A lone arginine stands on a loop beside a glutamate-rich helix, and together that loop and helix form most of the site considered here. The target is an archaeal DUF1801 domain-containing protein, possibly just one domain of it, and the binder is a nanobody. Nothing has been tested at the bench: every structure and every effect on binding is a model's prediction.

Target sequence: MNQGDSMKNESLLSIWIEAKEVIEPLCEGLPVLTDEPGDWRVETPSGRPFITLRIQKSHVGLYLLPMYYHPHIRPQSMDAYLKGKSTFRFVRTKPLPVDGIQDIIERARAMIGTY

Starting nanobody: QVQLVESGGGPVEAGGSLRLSCAASGRNASSYVMAWFRQAPGKEREFLSVLSRKGSLLSIADSVKGRFTMSRDPAKITVYLQMNGLKPEDTAVYYCAATKYLIIDVMRSPSGYDDWGQGTQVTVSS

A model of the two together, with the target as the first chain:
């Protein structure tokens, strides 16, 4: 592994840490299935997926199942980060949209039990 | 936007230690990413260290790794720089900087930060 690969991993971990710090307080009381550096997964109380925050090859992915079933909860400010129906991708070259993340996680939490 | 005030600088002998503080104030100051930089006379600002909003280490310059330690208070409005084993080449004005919207590719560059303190002078005598 050369130094270039190590620098990429450090950068993605920084994004993951920052995103988790925003999201984790909003998930208080929910079951945590996985809690490892670069892989954090939260479920609803009934055991359905809620949030997955994972380091991928070139980005940090935020998978949010409530958004798949309730796309209206997504604020416009998050459109630039969207991939597909249920995933946001965060990269080293764009600002982490901390206000938008907080907004959509709060809205998604209100959807627990409706999907 | 936040207001930043550094303190704790001063003269110190080589091999000595100093602890710098930077107090942030303003709306949502606890939600900002904060970093330390320094600027020696005639040189550009040099990155030292950056912590996450909750105080996790995101990056530290190799030139000070093992000697300098950055930390953040529990209320998240103050960051510290503990400097040990000081050398004359550490003589500089030390600045804290902050941003709400961090871009990782520029977290080690002054351009990555929107708010700056006035600086505090550290002078290391030989």
């Amino acid at each position: 592994m050369n130094q270039g690969d190590s620098m990429k991993n450090e950068s993605l971990l920084s994004i993951w840490i920052e995103a988790k710090e925003v999201i984790e307080p909003l998930c208080e009381g929910l079951p945590v299935l996985t809690d490892e550096p670069g892989d954090w997964r939260v479920e609803t109380p009934s055991g359905r997926p809620f949030i997955t925050l994972r380091i991928q090859k070139s980005h940090v992915g935020l998978y949010l199942l409530p958004m798949y079933y309730h796309p209206h909860i997504r604020p416009q400010s998050m459109d630039a980060y969207l991939k597909g129906k249920s995933t946001f991708r965060f990269v080293r070259t764009k600002p982490l949209p901390v206000d938008g993340i907080q907004d959509i996680i709060e809205r998604a939490r209100a959807m627990i039990g409706t999907y | 936007q936040v207001q930043l005030v550094e303190s704790g600088g001063g003269p110190v002998e080589a091999g000595g230690s100093l602890r710098l503080s930077c107090a942030a104030s303003g709306r949502n100051a606890s939600s900002y990413v904060m970093a330390w930089f320094r600027q020696a006379p005639g040189k550009e600002r040099e990155f030292l260290s950056v912590l996450s909003r909750k105080g996790s280490l995101l990056s530290i310059a190799d030139s000070v790794k093992g000697r300098f330690t950055m930390s953040r208070d529990p209320a998240k409005i103050t960051v510290y720089l503990q400097m040990n084993g000081l050398k004359p080449e550490d003589t500089a004005v030390y600045y804290c900087a902050a941003t709400k919207y961090l871009i990782i590719d520029v977290m080690r560059s002054p351009s990555g930060y929107d708010d700056w303190g006035q600086g505090t002078q550290v002078t290391v005598s030989s």

Numbering runs sequentially along each chain and follows no antibody scheme. All substitutions are in the nanobody, and each variant is built on and compared with the incumbent, the best design so far.

Problem: S52, in CDR2, hydrogen-bonds to target E21. Is it true that S52→G would leave predicted binding unaffected?

Solution: No, predicted binding drops sharply, and the model cannot place the variant reliably. Glycine removes the hydroxyl that meets the carboxylate and makes the backbone more flexible, either of which could unsettle CDR2. The starting design remains the incumbent.

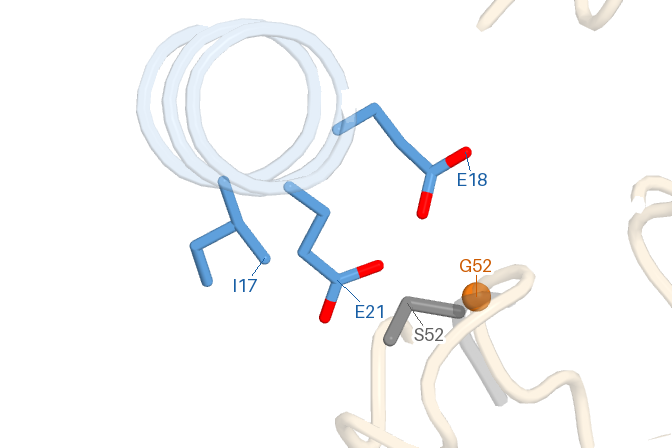
S52→G near target I17, E18 and E21, with the old side chain in gray, the new in orange and target residues in blue. The close-ups each come from a single predicted structure, whose polar contacts are dashed; a bond that most other predictions lack is treated as absent in the text.

Problem: In CDR3, K100 forms a salt bridge with target D99, and L102 pairs backbone to backbone with target L96. Could you tell me whether K100→L/L102→Y loses or gains predicted affinity?

Solution: It loses a great deal in the model, and no trustworthy pose emerges. Leucine cannot form the salt bridge, and tyrosine may be too bulky to let the backbones pair, but the two effects cannot be separated. Both substitutions are dropped.

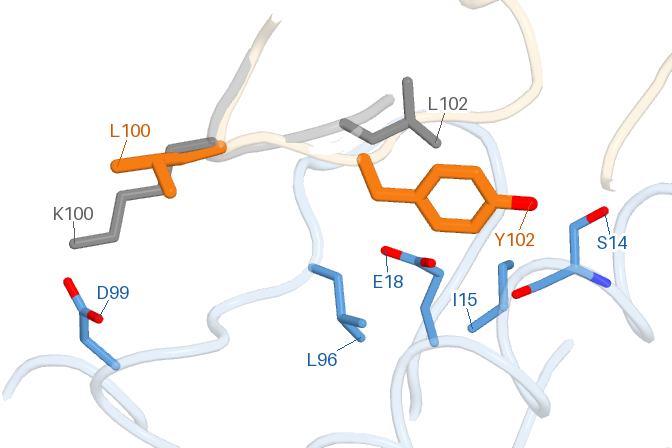
K100→L/L102→Y laid onto the incumbent's pose, with target S14, I15, E18, L96 and D99.

Problem: V33, in CDR1, grazes target E18, while R53, in CDR2, holds that glutamate through a salt bridge and a backbone hydrogen bond. In modelled binding, is V33→I/R53→L an improvement or a regression?

Solution: A large predicted regression, with the docking left uncertain. Replacing a positive charge with hydrocarbon probably suits this acidic patch poorly, though the isoleucine may share the blame. Neither is kept.

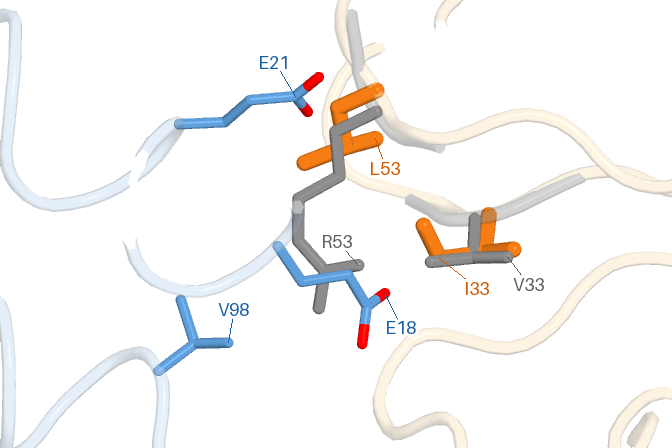
V33→I/R53→L with target E18, E21 and V98.

Problem: V33 only brushes target E18, and M107, in CDR3, only brushes target S14. Would V33→H/M107→L leave computed binding unaffected?

Solution: No, computed binding drops, and the incumbent stays. H33 hydrogen-bonds to E18 and rests against it, L107 has no lasting contact, and binder L58 gains a backbone hydrogen bond to S14. However, R53 loses its salt bridge to E18, and K100 and Y101 lose their bonds to target D99. The histidine may compete with R53, so that a new contact displaces more useful ones.

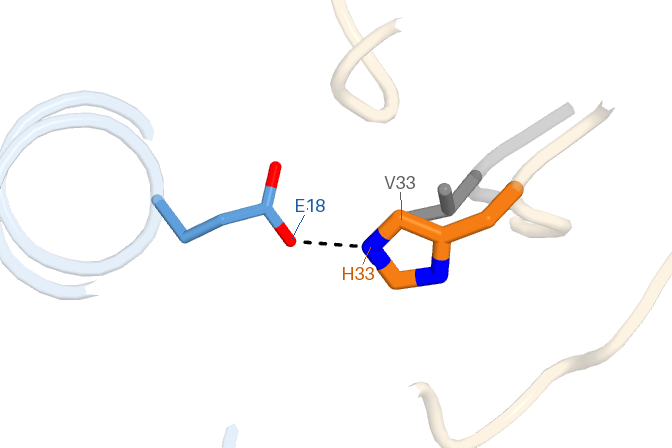
V33→H beside target E18.

Problem: R53 meets target E18 with both its charge and its backbone. Does R53→N alone lose or gain predicted affinity?

Solution: It loses heavily in the prediction, yields no dependable pose and is discarded. Asparagine can still donate hydrogen bonds, but it is short and neutral, which suggests that arginine's reach, its charge or both matter here.

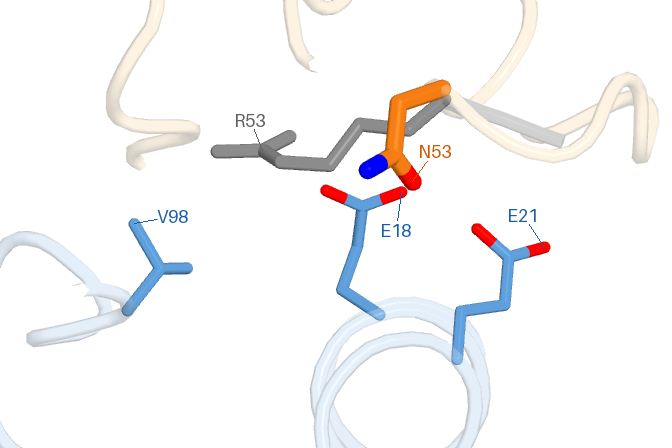
R53→N laid onto the incumbent's pose, with target E18, E21 and V98.

Problem: S52 offers a small hydroxyl to target E21. For predicted binding, is S52→R an improvement or a regression?

Solution: A large regression, and the model finds no convincing arrangement. A positive charge looks apt beside glutamates, but there is probably no room for arginine. Together with the glycine result, this points to a need for something small and polar, and serine stays.

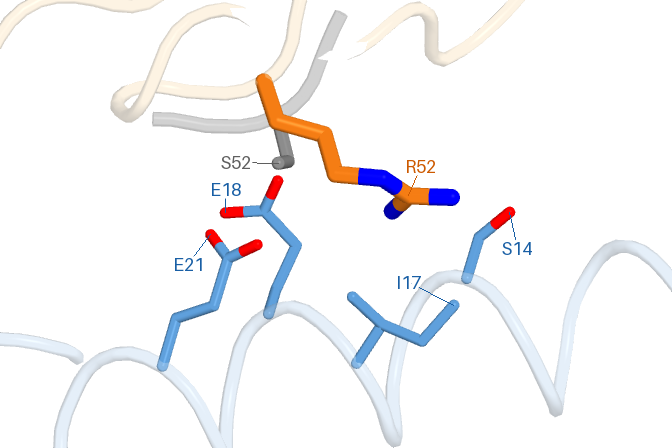
S52→R with target S14, I17, E18 and E21.

Problem: R53 has a salt bridge and a backbone hydrogen bond to target E18. Is it true that R53→T would leave modelled binding unchanged?

Solution: No, modelled binding falls steeply and the pose becomes unreliable. Like leucine and asparagine, threonine lacks a long, charged side chain, and its hydroxyl is apparently no substitute. Arginine is retained.

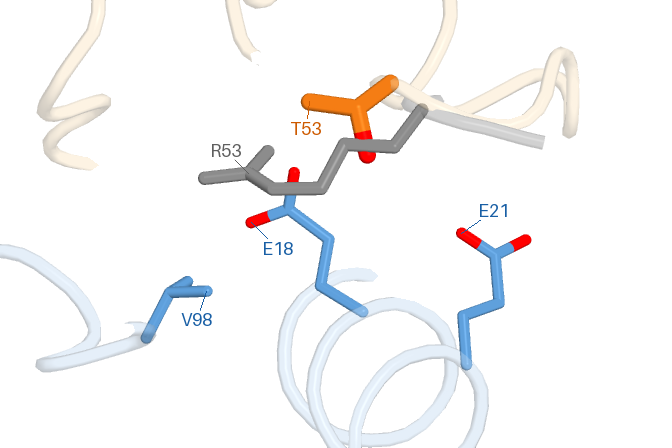
R53→T with target E18, E21 and V98.

Problem: I103, in CDR3, lies against target loop residues T93, K94 and P95. Can you say whether I103→L loses or gains computed affinity?

Solution: It loses by a wide computed margin, with no credible pose, so isoleucine stays. The two side chains are isomers, which points to shape. Isoleucine branches next to the backbone and favors extended conformations, which may help hold this stretch along the target loop.

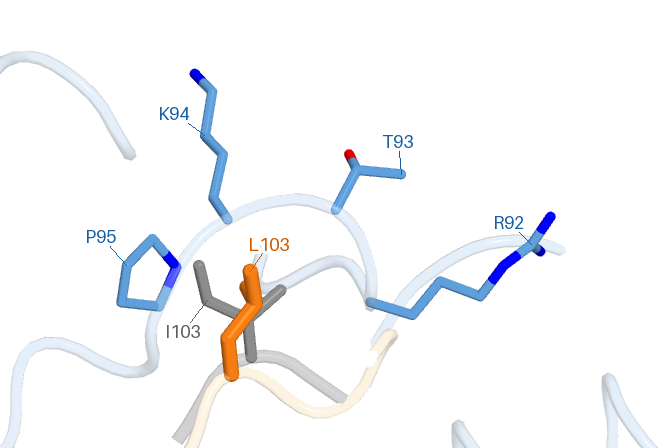
I103→L with target R92, T93, K94 and P95.

Problem: V106, in CDR3, has no persistent contact with the target. In predicted binding, is V106→L an improvement or a regression?

Solution: A predicted improvement, and this variant becomes the incumbent. L106 makes no persistent contact either, but binder S59 gains a hydrogen bond to target E10. Direct contacts do not explain the result; leucine may alter how CDR3 settles against the rest of the nanobody.

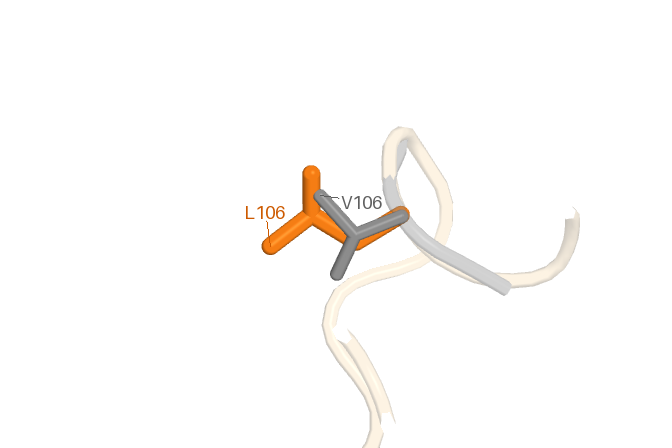
V106→L, with no target residue near enough to draw.

Problem: Y101, in CDR3, hydrogen-bonds to target D99. Would Y101→D leave predicted binding unaffected?

Solution: Yes, it is essentially unaffected, and the incumbent stays. D101 rests against target P95, while the K100 salt bridge to D99, the K54 backbone bond to target E21 and the R53 contact with target V98 all disappear. The contacts do not explain why this costs so little, but the tyrosine seems dispensable.

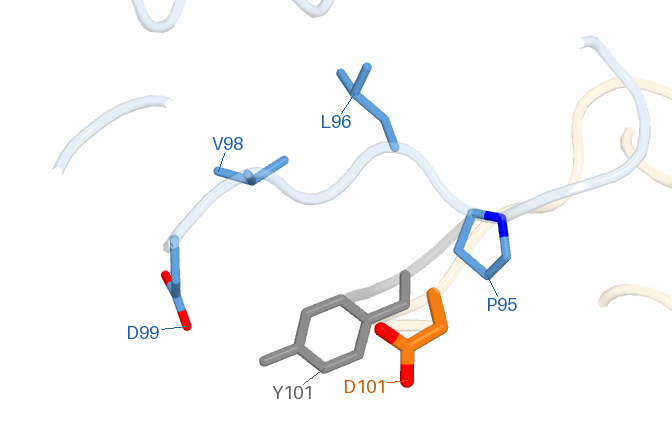
Y101→D with target P95, L96, V98 and D99.

Problem: V33 skims target E18, and Y101 bonds to target D99. Please tell me whether V33→T/Y101→N loses or gains modelled affinity.

Solution: It gains in the model, and both substitutions carry forward. T33 hydrogen-bonds to E18, and N101 to the backbone of target V98. R53 leaves V98 to lie against target E21 and bond to it through the backbone, while S59 loses its bond to target E10. Threonine supplies a donor at about valine's size and, unlike histidine, leaves the R53 salt bridge intact. That may help, but either substitution could be responsible.

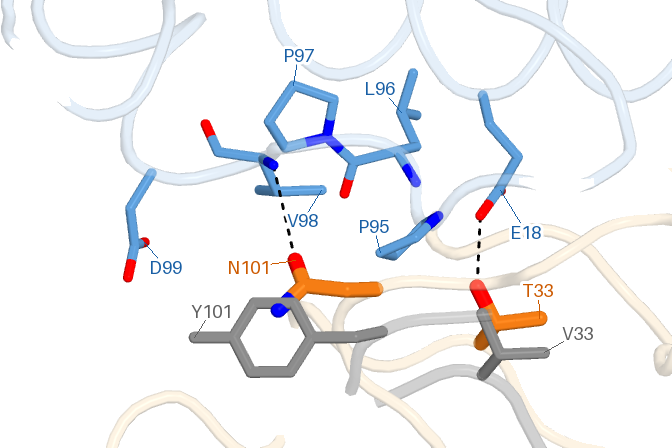
V33→T/Y101→N with target E18, P95, L96, P97, V98 and D99.

Problem: R53 now bonds to target E18 and E21 and lies against E21 and V22, while S56, also in CDR2, hydrogen-bonds to E21. In computed binding, is R53→M/S56→G an improvement or a regression?

Solution: A severe computed regression, without a reliable pose, so both are dropped. Methionine keeps much of arginine's length but none of its charge, which fits the other results at position 53. The missing S56 hydroxyl may also contribute.

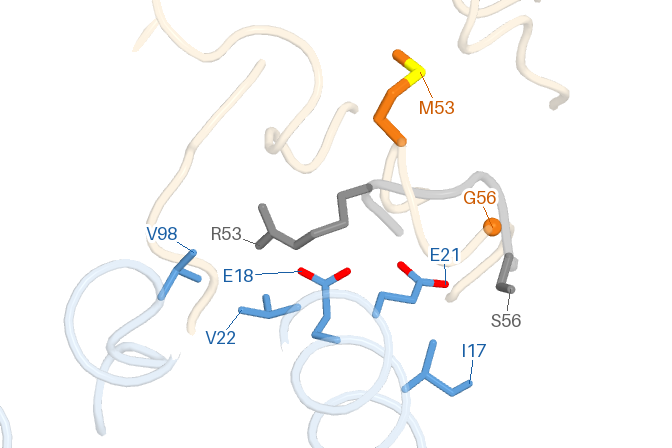
R53→M/S56→G laid onto the incumbent's pose, with target I17, E18, E21, V22 and V98.

Problem: S31, in CDR1, makes no sustained target contact. I104, in CDR3, nestles against target S11, S14, I15 and R92 and pairs with the R92 backbone. Is it true that S31→N/I104→G would leave predicted binding unaffected?

Solution: No, predicted binding rises greatly, and this is the new incumbent. N31 still has no sustained contact. G104 keeps the R92 pairing and adds a backbone hydrogen bond to S11. Elsewhere, binder S59 regains target E10, K100 settles on target V98 and L102 on S14, while L58 leaves target E18. Removing the side chain may let CDR3 sit closer to the helix, though a contribution from N31 cannot be excluded.

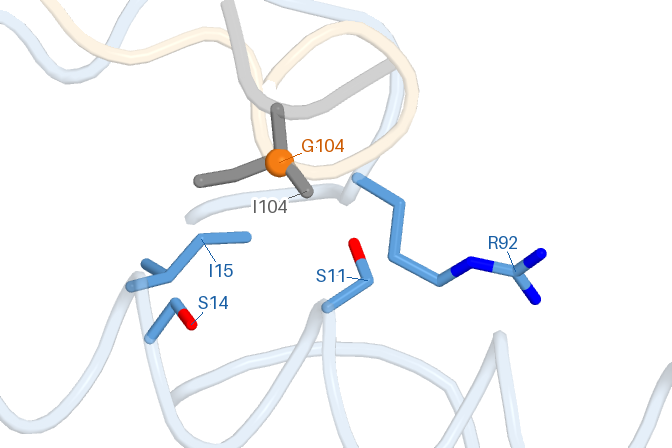
I104→G with target S11, S14, I15 and R92.

Problem: S59, in CDR2, touches and hydrogen-bonds to target E10, and R108, in CDR3, forms a salt bridge with it. Does S59→G/R108→K lose or gain predicted affinity?

Solution: Neither gain nor loss is predicted, and the incumbent stands. K108 preserves the salt bridge, G59 only grazes E10, and binder K100 slips off target V98. A positive charge may be enough at this glutamate, with the serine's bond adding little.

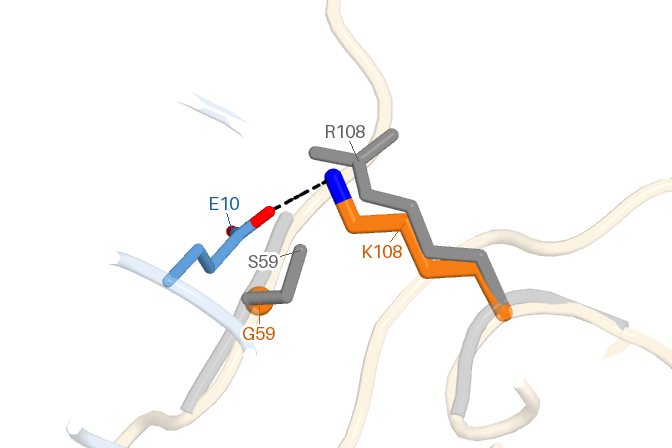
S59→G/R108→K beside target E10.

Problem: S59 bonds to target E10. D105, in CDR3, hydrogen-bonds to target S11 and engages target R92 through backbone pairing, packing and a salt bridge. In modelled binding, is S59→G/D105→E an improvement or a regression?

Solution: Neither; it is predicted to perform on par and is not adopted. G59 again only grazes E10. E105 keeps the backbone pairing and lies against R92 and target T93, but loses the salt bridge and the S11 bonds. Binder L58 replaces L102 against target E18. The lost bonds seem expendable here, perhaps because the new packing compensates or the negative charge still helps from a distance.

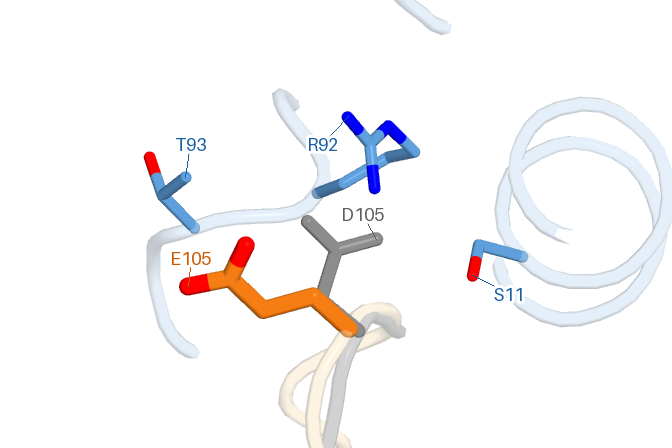
D105→E with target S11, R92 and T93.

Problem: N101 now hydrogen-bonds to the backbone of target L96, and D105 holds target S11 and R92. Would N101→V/D105→S leave computed binding unaffected?

Solution: No, computed binding drops, and neither is kept. V101 rests on target P95 without a hydrogen bond. S105 still pairs with R92 and adds a bond to its backbone, but loses the salt bridge and S11. CDR2 contacts shift too, with R53 leaving target E21 and V22 for V98. Losing the amide at 101, the charge at 105 or both could account for the decline.

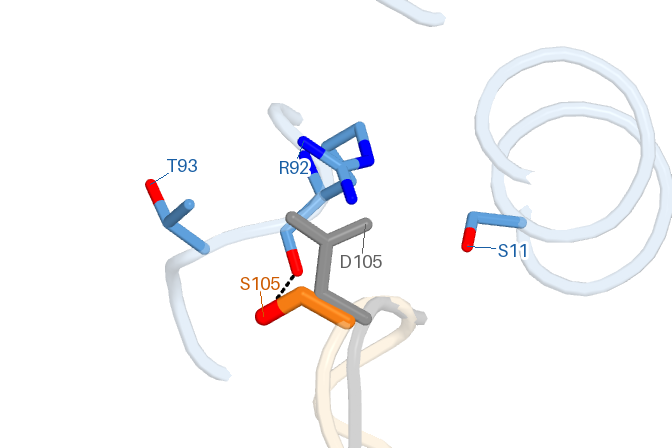
D105→S with target S11, R92 and T93.

Problem: G104 and D105 both hydrogen-bond to target S11 and pair with the backbone of target R92. Could you tell me whether G104→I/D105→N loses or gains predicted affinity?

Solution: It loses predicted affinity, and the incumbent holds. I104 again fits against target S11, S14, I15 and R92, and both positions keep their backbone pairing, but the S11 bonds and the R92 salt bridge vanish. Binder S59 releases target E10, L102 leaves S14, and N101 switches from target L96 to V98. This largely reverses the changes that accompanied glycine, supporting its role, although D105→N clouds the comparison.

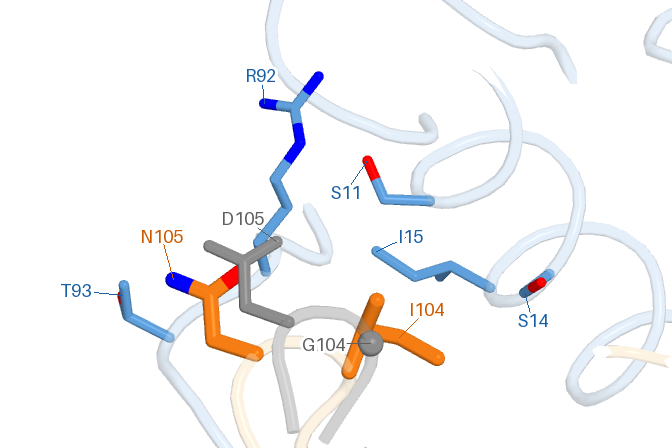
G104→I/D105→N with target S11, S14, I15, R92 and T93.

Problem: G104 meets target S11 and R92 through its backbone, and D105 bonds to both, with a salt bridge to R92. In predicted binding, is G104→Y/D105→A an improvement or a regression?

Solution: A large predicted regression, with no pose the model can settle on, so both are discarded. Tyrosine is probably too large for the gap between the target's helix and loop, and alanine removes the neighboring negative charge as well.

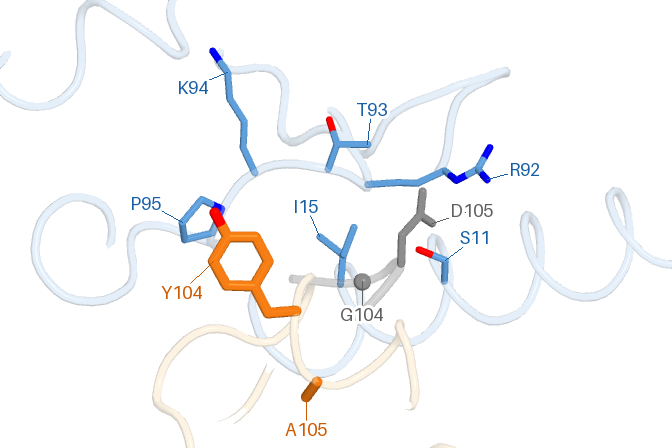
G104→Y/D105→A laid onto the incumbent's pose, with target S11, I15, R92, T93, K94 and P95.

The best design overall carries S31→N/V33→T/Y101→N/I104→G/V106→L. It is predicted to bind far better than the starting nanobody, and its interface is modelled with confidence.

Final nanobody: QVQLVESGGGPVEAGGSLRLSCAASGRNASNYTMAWFRQAPGKEREFLSVLSRKGSLLSIADSVKGRFTMSRDPAKITVYLQMNGLKPEDTAVYYCAATKNLIGDLMRSPSGYDDWGQGTQVTVSS

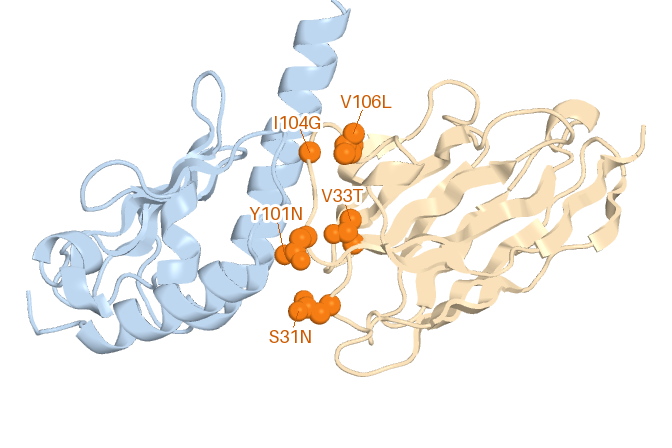
The whole final complex, with the target in pale blue, the binder in pale orange and side chains that differ from the start as orange spheres.

Along the target's acidic helix, the predictions favor a positive charge supported by small hydrogen-bond donors. Binder R53 and S52, facing target E18 and E21, tolerate none of the replacements tried, and T33 and S56 add hydroxyls beside them. Target E10 appears content with arginine or lysine at binder position 108, while S59 seems optional.

Along the target's R92 to D99 stretch, the predictions favor a CDR3 whose backbone pairs with R92 and L96. That goes with lysine at 100, a compact polar residue such as asparagine at 101, leucine at 102, isoleucine specifically at 103, glycine at 104 and an acidic residue at 105. Leucine at 106 appears to help indirectly. Several of these preferences come from paired substitutions and remain tentative. The predictions argue against neutralizing position 53 or 105, putting bulk at 52 or 104, and adding a contact that displaces the R53 salt bridge to target E18.